User: How can a nanobody grip a site that mixes greasy side chains with acidic ones and exposed backbone? The target is a DUF4429 domain-containing protein from unclassified Thermoplasmata.

Target: MPDIIMEINAKKADIILYDNKIKINRRKRGGILGGIPQERVLMLKDISNVNFTPVLRFRTVYGFIQFVIKGAENRQYSGDPREYREVDSDENVVTFGYKEMPVFEGLRDAV

Starting nanobody: QVQLQESGGGLVQAGGSLRLSCAASGNIFSIRFMGWYRQAPGKEREFVAAIDLGGTTYYADSVKGRFTISRDNAKNTVYLQMNSLKPEDTAVYYCASRASRYWGQGTQVTVSS

Modelled complex:
């Protein structure tokens, strides 16, 4: 059984980092489902890198972490806040707020 | 890439203490998140502890309260202080970079009863 290294209980999702995989369980927002799965499992061996956009306090309202998948077409984001709809609807991306940023920095560094 | 060199393993009596060291070198991103895993004979490798660059620590339940991970960022060295050792802690201990991406050669820890 894989070991749990890190568990993140965030506003948008619960994320568990295991020694070999990441499990993302997204929350429902008032019963309306987006076009992306609630549960996403990513094997660490399949992740080439992580793209990370911080929240800039008093300038932006969200940041995100994107898991870049080996051999797949990965959406590219400029970091412009106007991209929120595209970012928030990507199954390989988790958005977060300012207070959550330190735990997502830890996840970035672990992956 | 990253180079990881463990040291400090050995034989110790139950209830005793031992301190492992891991000297790391390589890409700065690869050394931001460092940790220890262990593998006992006939068992699967298991997570022990990790520390990120900011000093946040993560522990397996089986070692909480007995083991302390720390780092010296000036030396790029990670330490595992192991107290109250039990025979069940007997294993090869591996320094690791990022979750499970890079491993050292391992150092043997043997806890005698």
């Amino acid at each position: 059984m894989p070991d749990i290294i890190m568990e993140i209980n965030a506003k948008k999702a619960d994320i568990i980092l295991y020694d070999n995989k990441i499990k993302i369980n997204r929350r429902k927002r008032g019963g309306i489902l987006g076009g992306i799965p609630q549960e996403r499992v990513l094997m660490l061996k399949d992740i080439s890198n992580v793209n990370f956009t911080p929240v800039l306090r008093f300038r932006t309202v969200y940041g995100f972490i994107q898991f870049v998948i080996k051999g797949a077409e990965n959406r590219q984001y400029s970091g412009d806040p106007r991209e929120y709809r595209e970012v928030d609807s990507d199954e390989n991306v988790v958005t977060f707020g300012y207070k959550e940023m330190p735990v997502f920095e830890g996840l970035r560094d672990a992956v | 890439q990253v180079q990881l060199q463990e040291s400090g393993g050995g034989l110790v009596q139950a209830g005793g203490s031992l301190r492992l060291s891991c000297a790391a070198s390589g890409n700065i991103f690869s050394i931001r998140f460092m940790g220890w895993y262990r593998q006992a004979p006939g068992k699967e490798r298991e997570f022990v502890a990790a520390i990120d660059l900011g000093g946040t620590t993560y522990y397996a339940d089986s070692v909480k309260g007995r083991f302390t991970i720390s780092r010296d960022n000036a030396k790029n060295t990670v330490y595992l202080q192991m107290n109250s050792l039990k025979p069940e802690d007997t294993a090869v201990y591996y320094c690791a970079s990022r979750a499970s991406r890079y491993w050292g050669q391992g150092t043997q820890v043997t806890v005698s009863s």

Reply: It has to cover the nonpolar patches while giving buried polar groups partners to replace the water they lose. Here the target offers Ile5, Met6, Leu17, Leu44, Ala110 and Val111 alongside Asp3, Asp19 and Asp109. All structures and outcomes are predictions, with no measured affinities behind them. Numbering is sequential along each chain, not by an antibody scheme, and every mutation is in the nanobody.

User: The first step is Phe33 to Ile, in CDR1. The ring rests on the target's Ile5, Met6, Asp109 and Ala110. What happens?

Reply: The variant underperforms badly in silico, and no reliable binding pose emerges. Isoleucine is nonpolar but probably cannot cover the same surface as a flat ring. The starting sequence remains the working design.

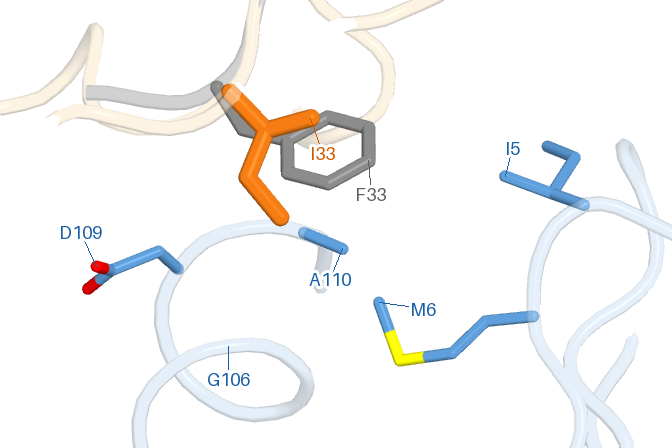
Phe33 to Ile, overlaid on the earlier pose, with the old side chain gray, the new one orange and target Ile5, Met6, Asp109 and Ala110 blue. Only one of the repeated predictions is pictured each time, with dashes for its possible hydrogen bonds; the text follows the consensus of the predictions, so the two can differ.

User: What about Ser30 to Asp with Asp52 to Ser? Ser30 has no stable contact, and Asp52, in CDR2, just grazes target Gly106.

Reply: This is expected to be a stronger binder and becomes the working design. Neither new residue holds a steady contact, so the interface does not explain the gain or show which mutation matters.

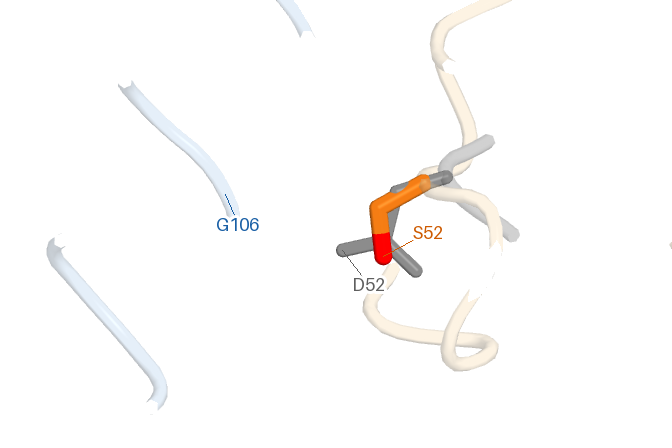
Asp52 to Ser, near target Gly106.

User: And Phe33 to Asp, on that same target patch around Ile5 and Ala110?

Reply: A much weaker binder is expected, with no dependable pose, so Phe33 stays. A carboxylate is likely costly to bury against nonpolar groups, especially near target Asp109.

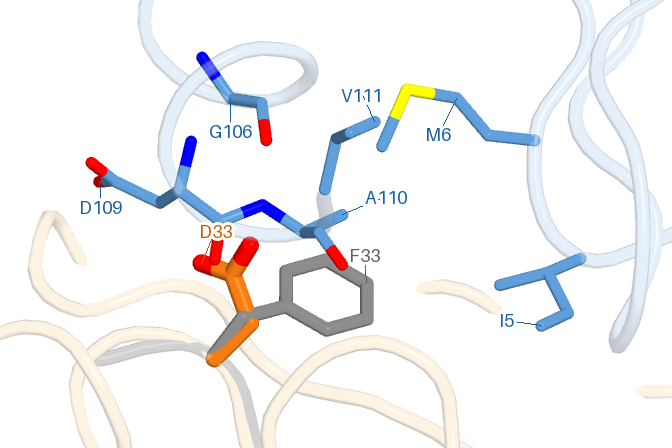
Phe33 to Asp, overlaid on the earlier pose beside target Ile5, Met6, Asp109 and Ala110.

User: In CDR3, Ser100 hydrogen-bonds to the backbone of target Asp19. How does Ser100 to Tyr fare?

Reply: It underperforms in silico and is dropped. Tyrosine lies against Asp19 but loses the hydrogen bond, probably because its hydroxyl sits too far out.

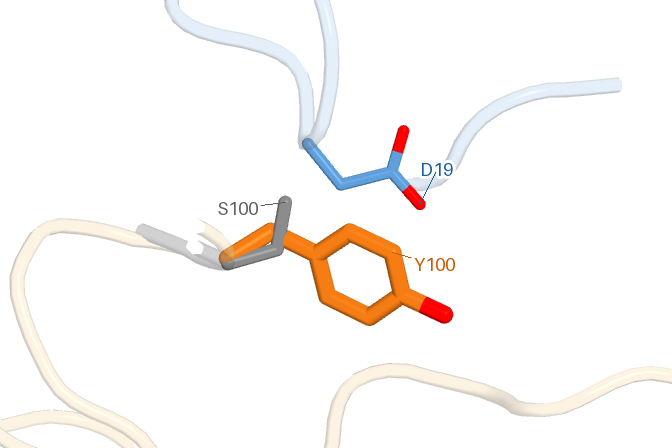
Ser100 to Tyr, beside target Asp19.

User: Next come Tyr58 to Phe and Arg101 to Asn. Tyr58 touches target Met6, while Arg101 bonds to the backbone of target Ile47 and Val111, near the like-charged Lys70.

Reply: The pair is expected to bind far more weakly, gives no trustworthy pose and is discarded. Asparagine may be too short to reach those backbone groups, though the lost tyrosine hydroxyl could also matter.

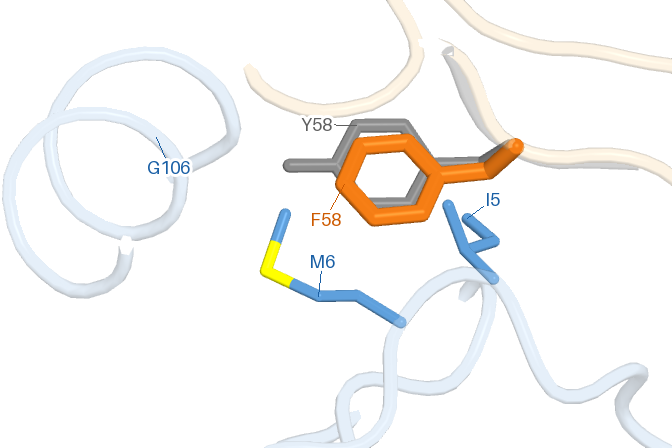
Tyr58 to Phe, overlaid on the earlier pose near target Ile5, Met6 and Gly106.

User: Ala99, in CDR3, makes a backbone-to-backbone hydrogen bond with target Ala110. What does Ala99 to Val do?

Reply: It outperforms the working design in silico and replaces it. Valine keeps that bond and adds packing against target Ile5, Leu17, Asp19, Leu44 and Ala110, although the nanobody's Tyr37 leaves Asp19. The two extra methyl groups appear to fill a small hollow.

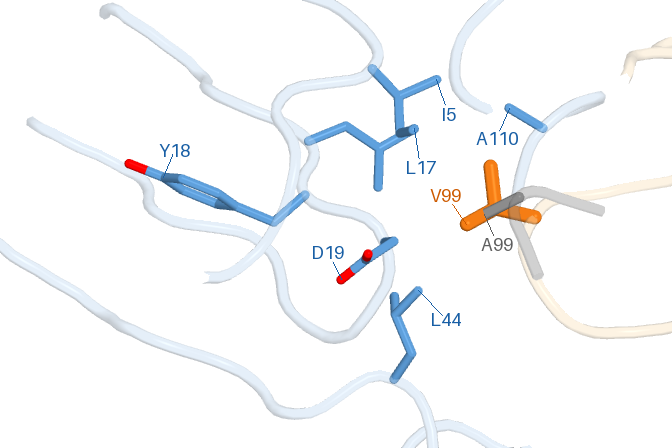
Ala99 to Val, among target Ile5, Leu17, Asp19, Leu44 and Ala110.

User: Consider Leu53 to Gly with Ser100 to Thr. Leu53, in CDR2, has no regular contact, and Ser100 bonds to target Asp19.

Reply: They perform about the same in silico, so neither is kept. Thr100 preserves the bond and packs on Asp19, Gly53's backbone bonds to target Asp109, and Tyr37 meets target Ile5. However, Val99 loses its Ile5 contact and its bond to Ala110, so gains and losses may cancel.

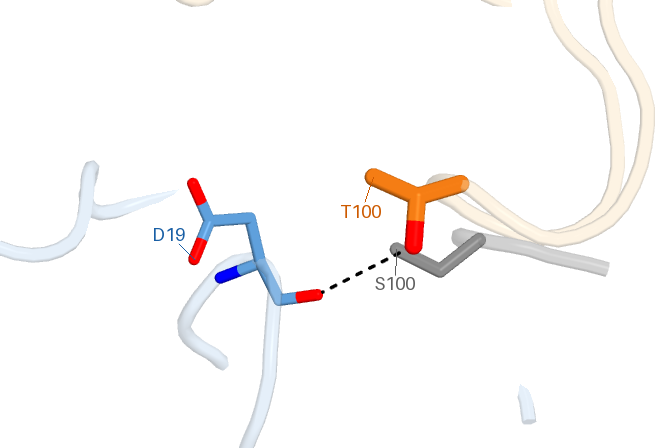
Ser100 to Thr, beside target Asp19.

User: Arg98, in CDR3, hydrogen-bonds to the backbone of target Val111. What about Arg98 to His?

Reply: The variant underperforms by a wide margin in silico, with no credible pose, and Arg98 stays. Shorter and mostly uncharged, histidine probably cannot match arginine's reach and array of hydrogen-bond donors.

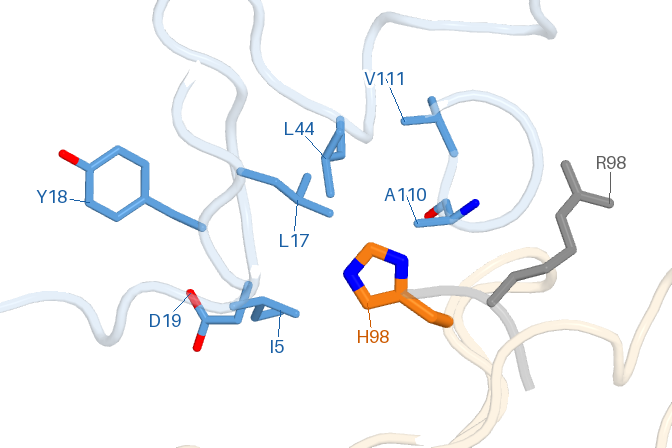
Arg98 to His, with target Asp19, Ala110 and Val111.

User: Now Phe33 to Tyr, Arg98 to Lys and Arg101 to Thr. The ring covers the target's Ile5 patch, and both arginines bond to the backbone of target Val111.

Reply: This combination is expected to be a far weaker binder and is set aside. Its pose is unresolved. Removing both guanidinium groups and adding a hydroxyl to the ring could each hurt, but their effects cannot be separated.

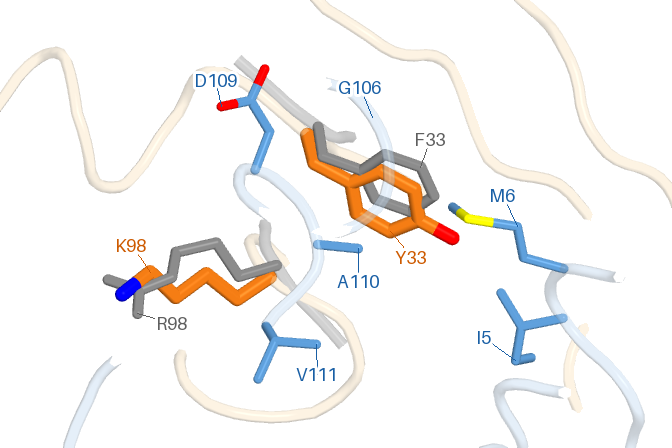
Phe33 to Tyr and Arg98 to Lys, near target Ile5, Met6, Asp109, Ala110 and Val111.

User: What of Arg32 to Val with Arg98 to Gln? Arg32, in CDR1, forms a salt bridge with target Asp109 near target Arg108, and Arg98 bonds to Val111.

Reply: In silico the pair underperforms severely, without a reliable pose, so the working design stands. Losing two positive charges near an acidic residue may be responsible, though the Arg98 mutation alone might suffice.

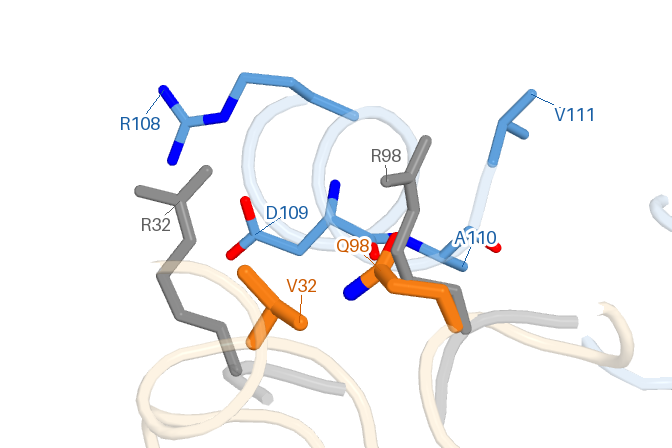
Arg32 to Val and Arg98 to Gln, overlaid on the earlier pose by target Arg108, Asp109, Ala110 and Val111.

User: And Arg32 to Gly with Ser100 to Tyr? These residues contact target Asp109 and Asp19, respectively.

Reply: Much weaker binding is expected, no pose is convincing, and both are rejected. Tyr100 alone was less damaging in an earlier design, which suggests that Arg32 contributes through packing or charge.

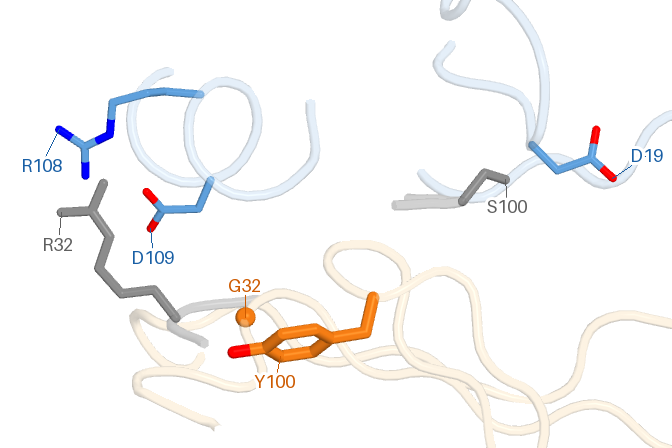
Arg32 to Gly and Ser100 to Tyr, with target Asp19, Arg108 and Asp109.

User: The next step combines Phe29 to Asp, Leu53 to Gly and Val99 to Thr. The first two have no steady contacts, while Val99 occupies the hollow by target Leu44 and Ala110.

Reply: Together they outperform the working design in silico, and all three carry forward. Thr99 packs on target Asp19 and Leu44, keeps the backbone bond to Ala110 and adds another hydrogen bond to that backbone. Arg98 shifts its bonding from target Val111 to the backbone of Arg108 and Asp109, and Arg32 loses its salt bridge. Asp29 and Gly53 make no lasting contacts. Threonine plausibly suits this partly polar hollow by offering valine's shape with a hydroxyl, but no single mutation can be credited.

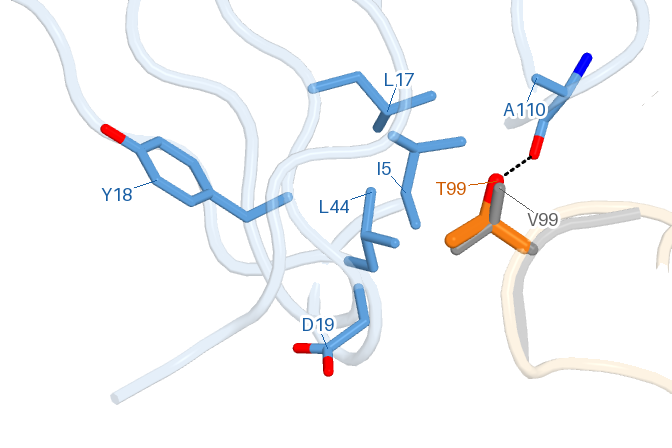
Val99 to Thr, among target Ile5, Leu17, Asp19, Leu44 and Ala110.

User: How about Phe33 to Trp, where the ring still touches target Ile5, Met6, Asp109 and Ala110?

Reply: It is expected to be a much weaker binder, so Phe33 remains. Tryptophan keeps three of those contacts but loses Met6, and Arg98 loses its bond to Asp109. The larger ring probably fits poorly and disturbs its neighbors.

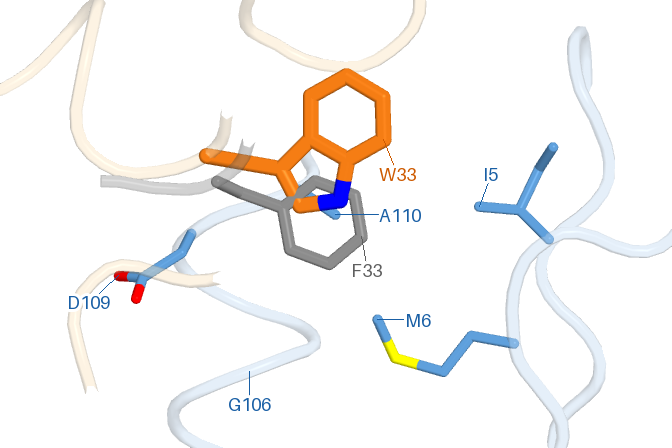
Phe33 to Trp, against target Ile5, Met6, Asp109 and Ala110.

User: What follows from Thr99 to Gly with Ser100 to Pro? They bond to the backbone of target Ala110 and Asp19, respectively.

Reply: The variant underperforms heavily in silico, lacks a dependable pose and is dropped. Both hydroxyls disappear, glycine would leave the hollow empty, and proline may distort the loop.

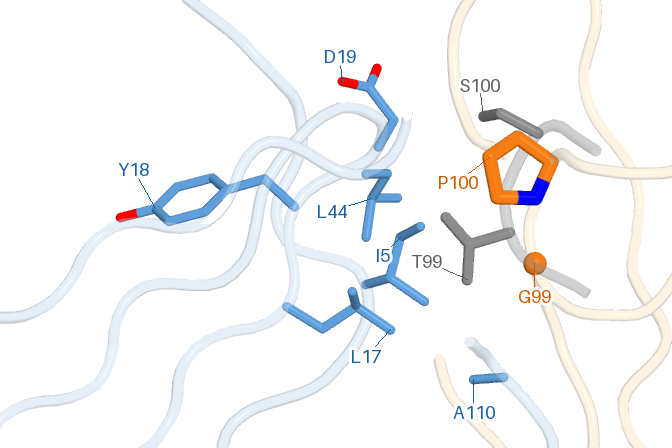
Thr99 to Gly and Ser100 to Pro, near target Asp19, Leu44 and Ala110.

User: And Thr99 to Leu alone? Threonine packs on target Asp19 and Leu44 and bonds twice to Ala110.

Reply: Expected binding is far weaker, and Thr99 stays. Leucine touches target Ile5, Leu17 and Leu44 but keeps only the backbone-to-backbone bond. The nanobody's Tyr58 gains contact with Ile5 as Phe33 loses it, and its Phe47 loses a backbone bond to target Asp3. Since valine fits without a hydroxyl, leucine's extra bulk is the likelier problem.

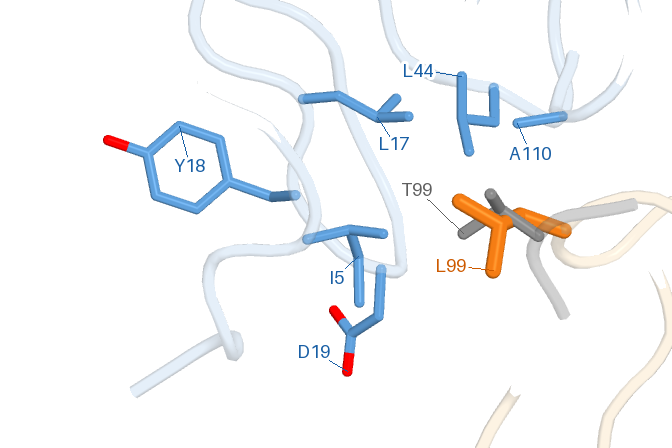
Thr99 to Leu, among target Ile5, Leu17, Leu44 and Ala110.

User: What about Phe33 to Tyr with Thr99 to Pro? Both current residues contact target Ala110, one by packing and one by hydrogen bonds.

Reply: This pair underperforms sharply in silico, with no credible pose, and is not kept. Proline has no backbone NH to donate and tyrosine adds a hydroxyl by a largely nonpolar patch, so either could be responsible.

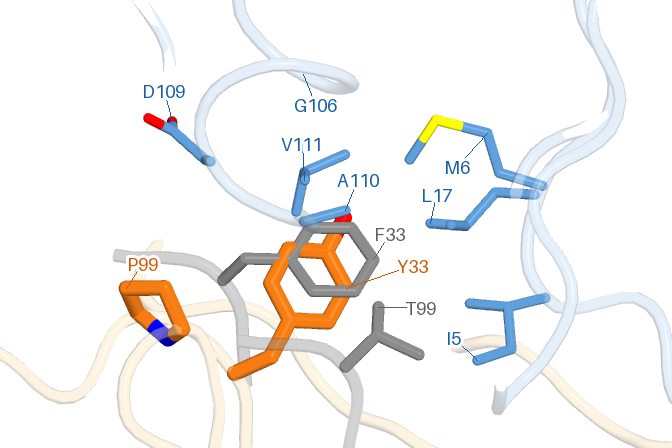
Phe33 to Tyr and Thr99 to Pro, near target Ile5, Met6, Leu17 and Ala110.

User: Take Phe33 to Leu, Arg98 to Ser and Thr99 to Leu. Phe33 and Thr99 sit as before, while Arg98 bonds to the backbone of target Arg108 and Asp109 and packs on Ala110 and Val111.

Reply: A far weaker binder is expected, no reliable pose forms, and the working design is unchanged. Leu99 is already unfavorable alone, and losing the ring and the arginine probably compounds that.

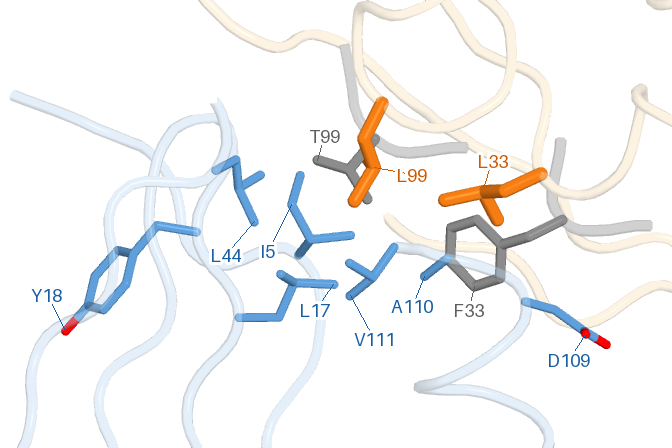
Thr99 to Leu and Phe33 to Leu, with target Ile5, Leu17, Leu44, Asp109 and Ala110.

User: Which design is best overall, and what does this target want?

Reply: The best carries Phe29 to Asp, Ser30 to Asp, Asp52 to Ser, Leu53 to Gly and Ala99 to Thr. It is expected to be a much stronger binder than the start, and its interface is modelled with confidence.

Final nanobody: QVQLQESGGGLVQAGGSLRLSCAASGNIDDIRFMGWYRQAPGKEREFVAAISGGGTTYYADSVKGRFTISRDNAKNTVYLQMNSLKPEDTAVYYCASRTSRYWGQGTQVTVSS

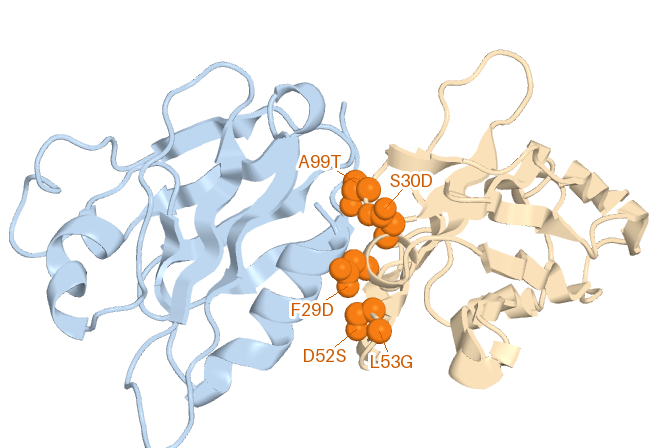
The final complex, with the target pale blue, the nanobody pale orange and side chains that differ from the start as orange spheres.

The predictions favor phenylalanine at nanobody position 33, covering target Ile5, Met6, Asp109 and Ala110. In CDR3 they favor arginine at 98 along the backbone of the target's helix, a small branched threonine or valine at 99 against target Leu44 and Ala110, and a small hydroxyl side chain at 100 for target Asp19.

The nanobody's Arg32 and Arg101 look worth keeping, though neither is mutated alone, and its Tyr37, Phe47 and Tyr58 support the interface along target Asp3 to Met6. Positions 29, 30, 52 and 53 make no steady contacts in the best design and accept change. The mutations to avoid are those that swap out the Phe33 ring, shorten Arg98, or put bulky side chains at 99 or 100.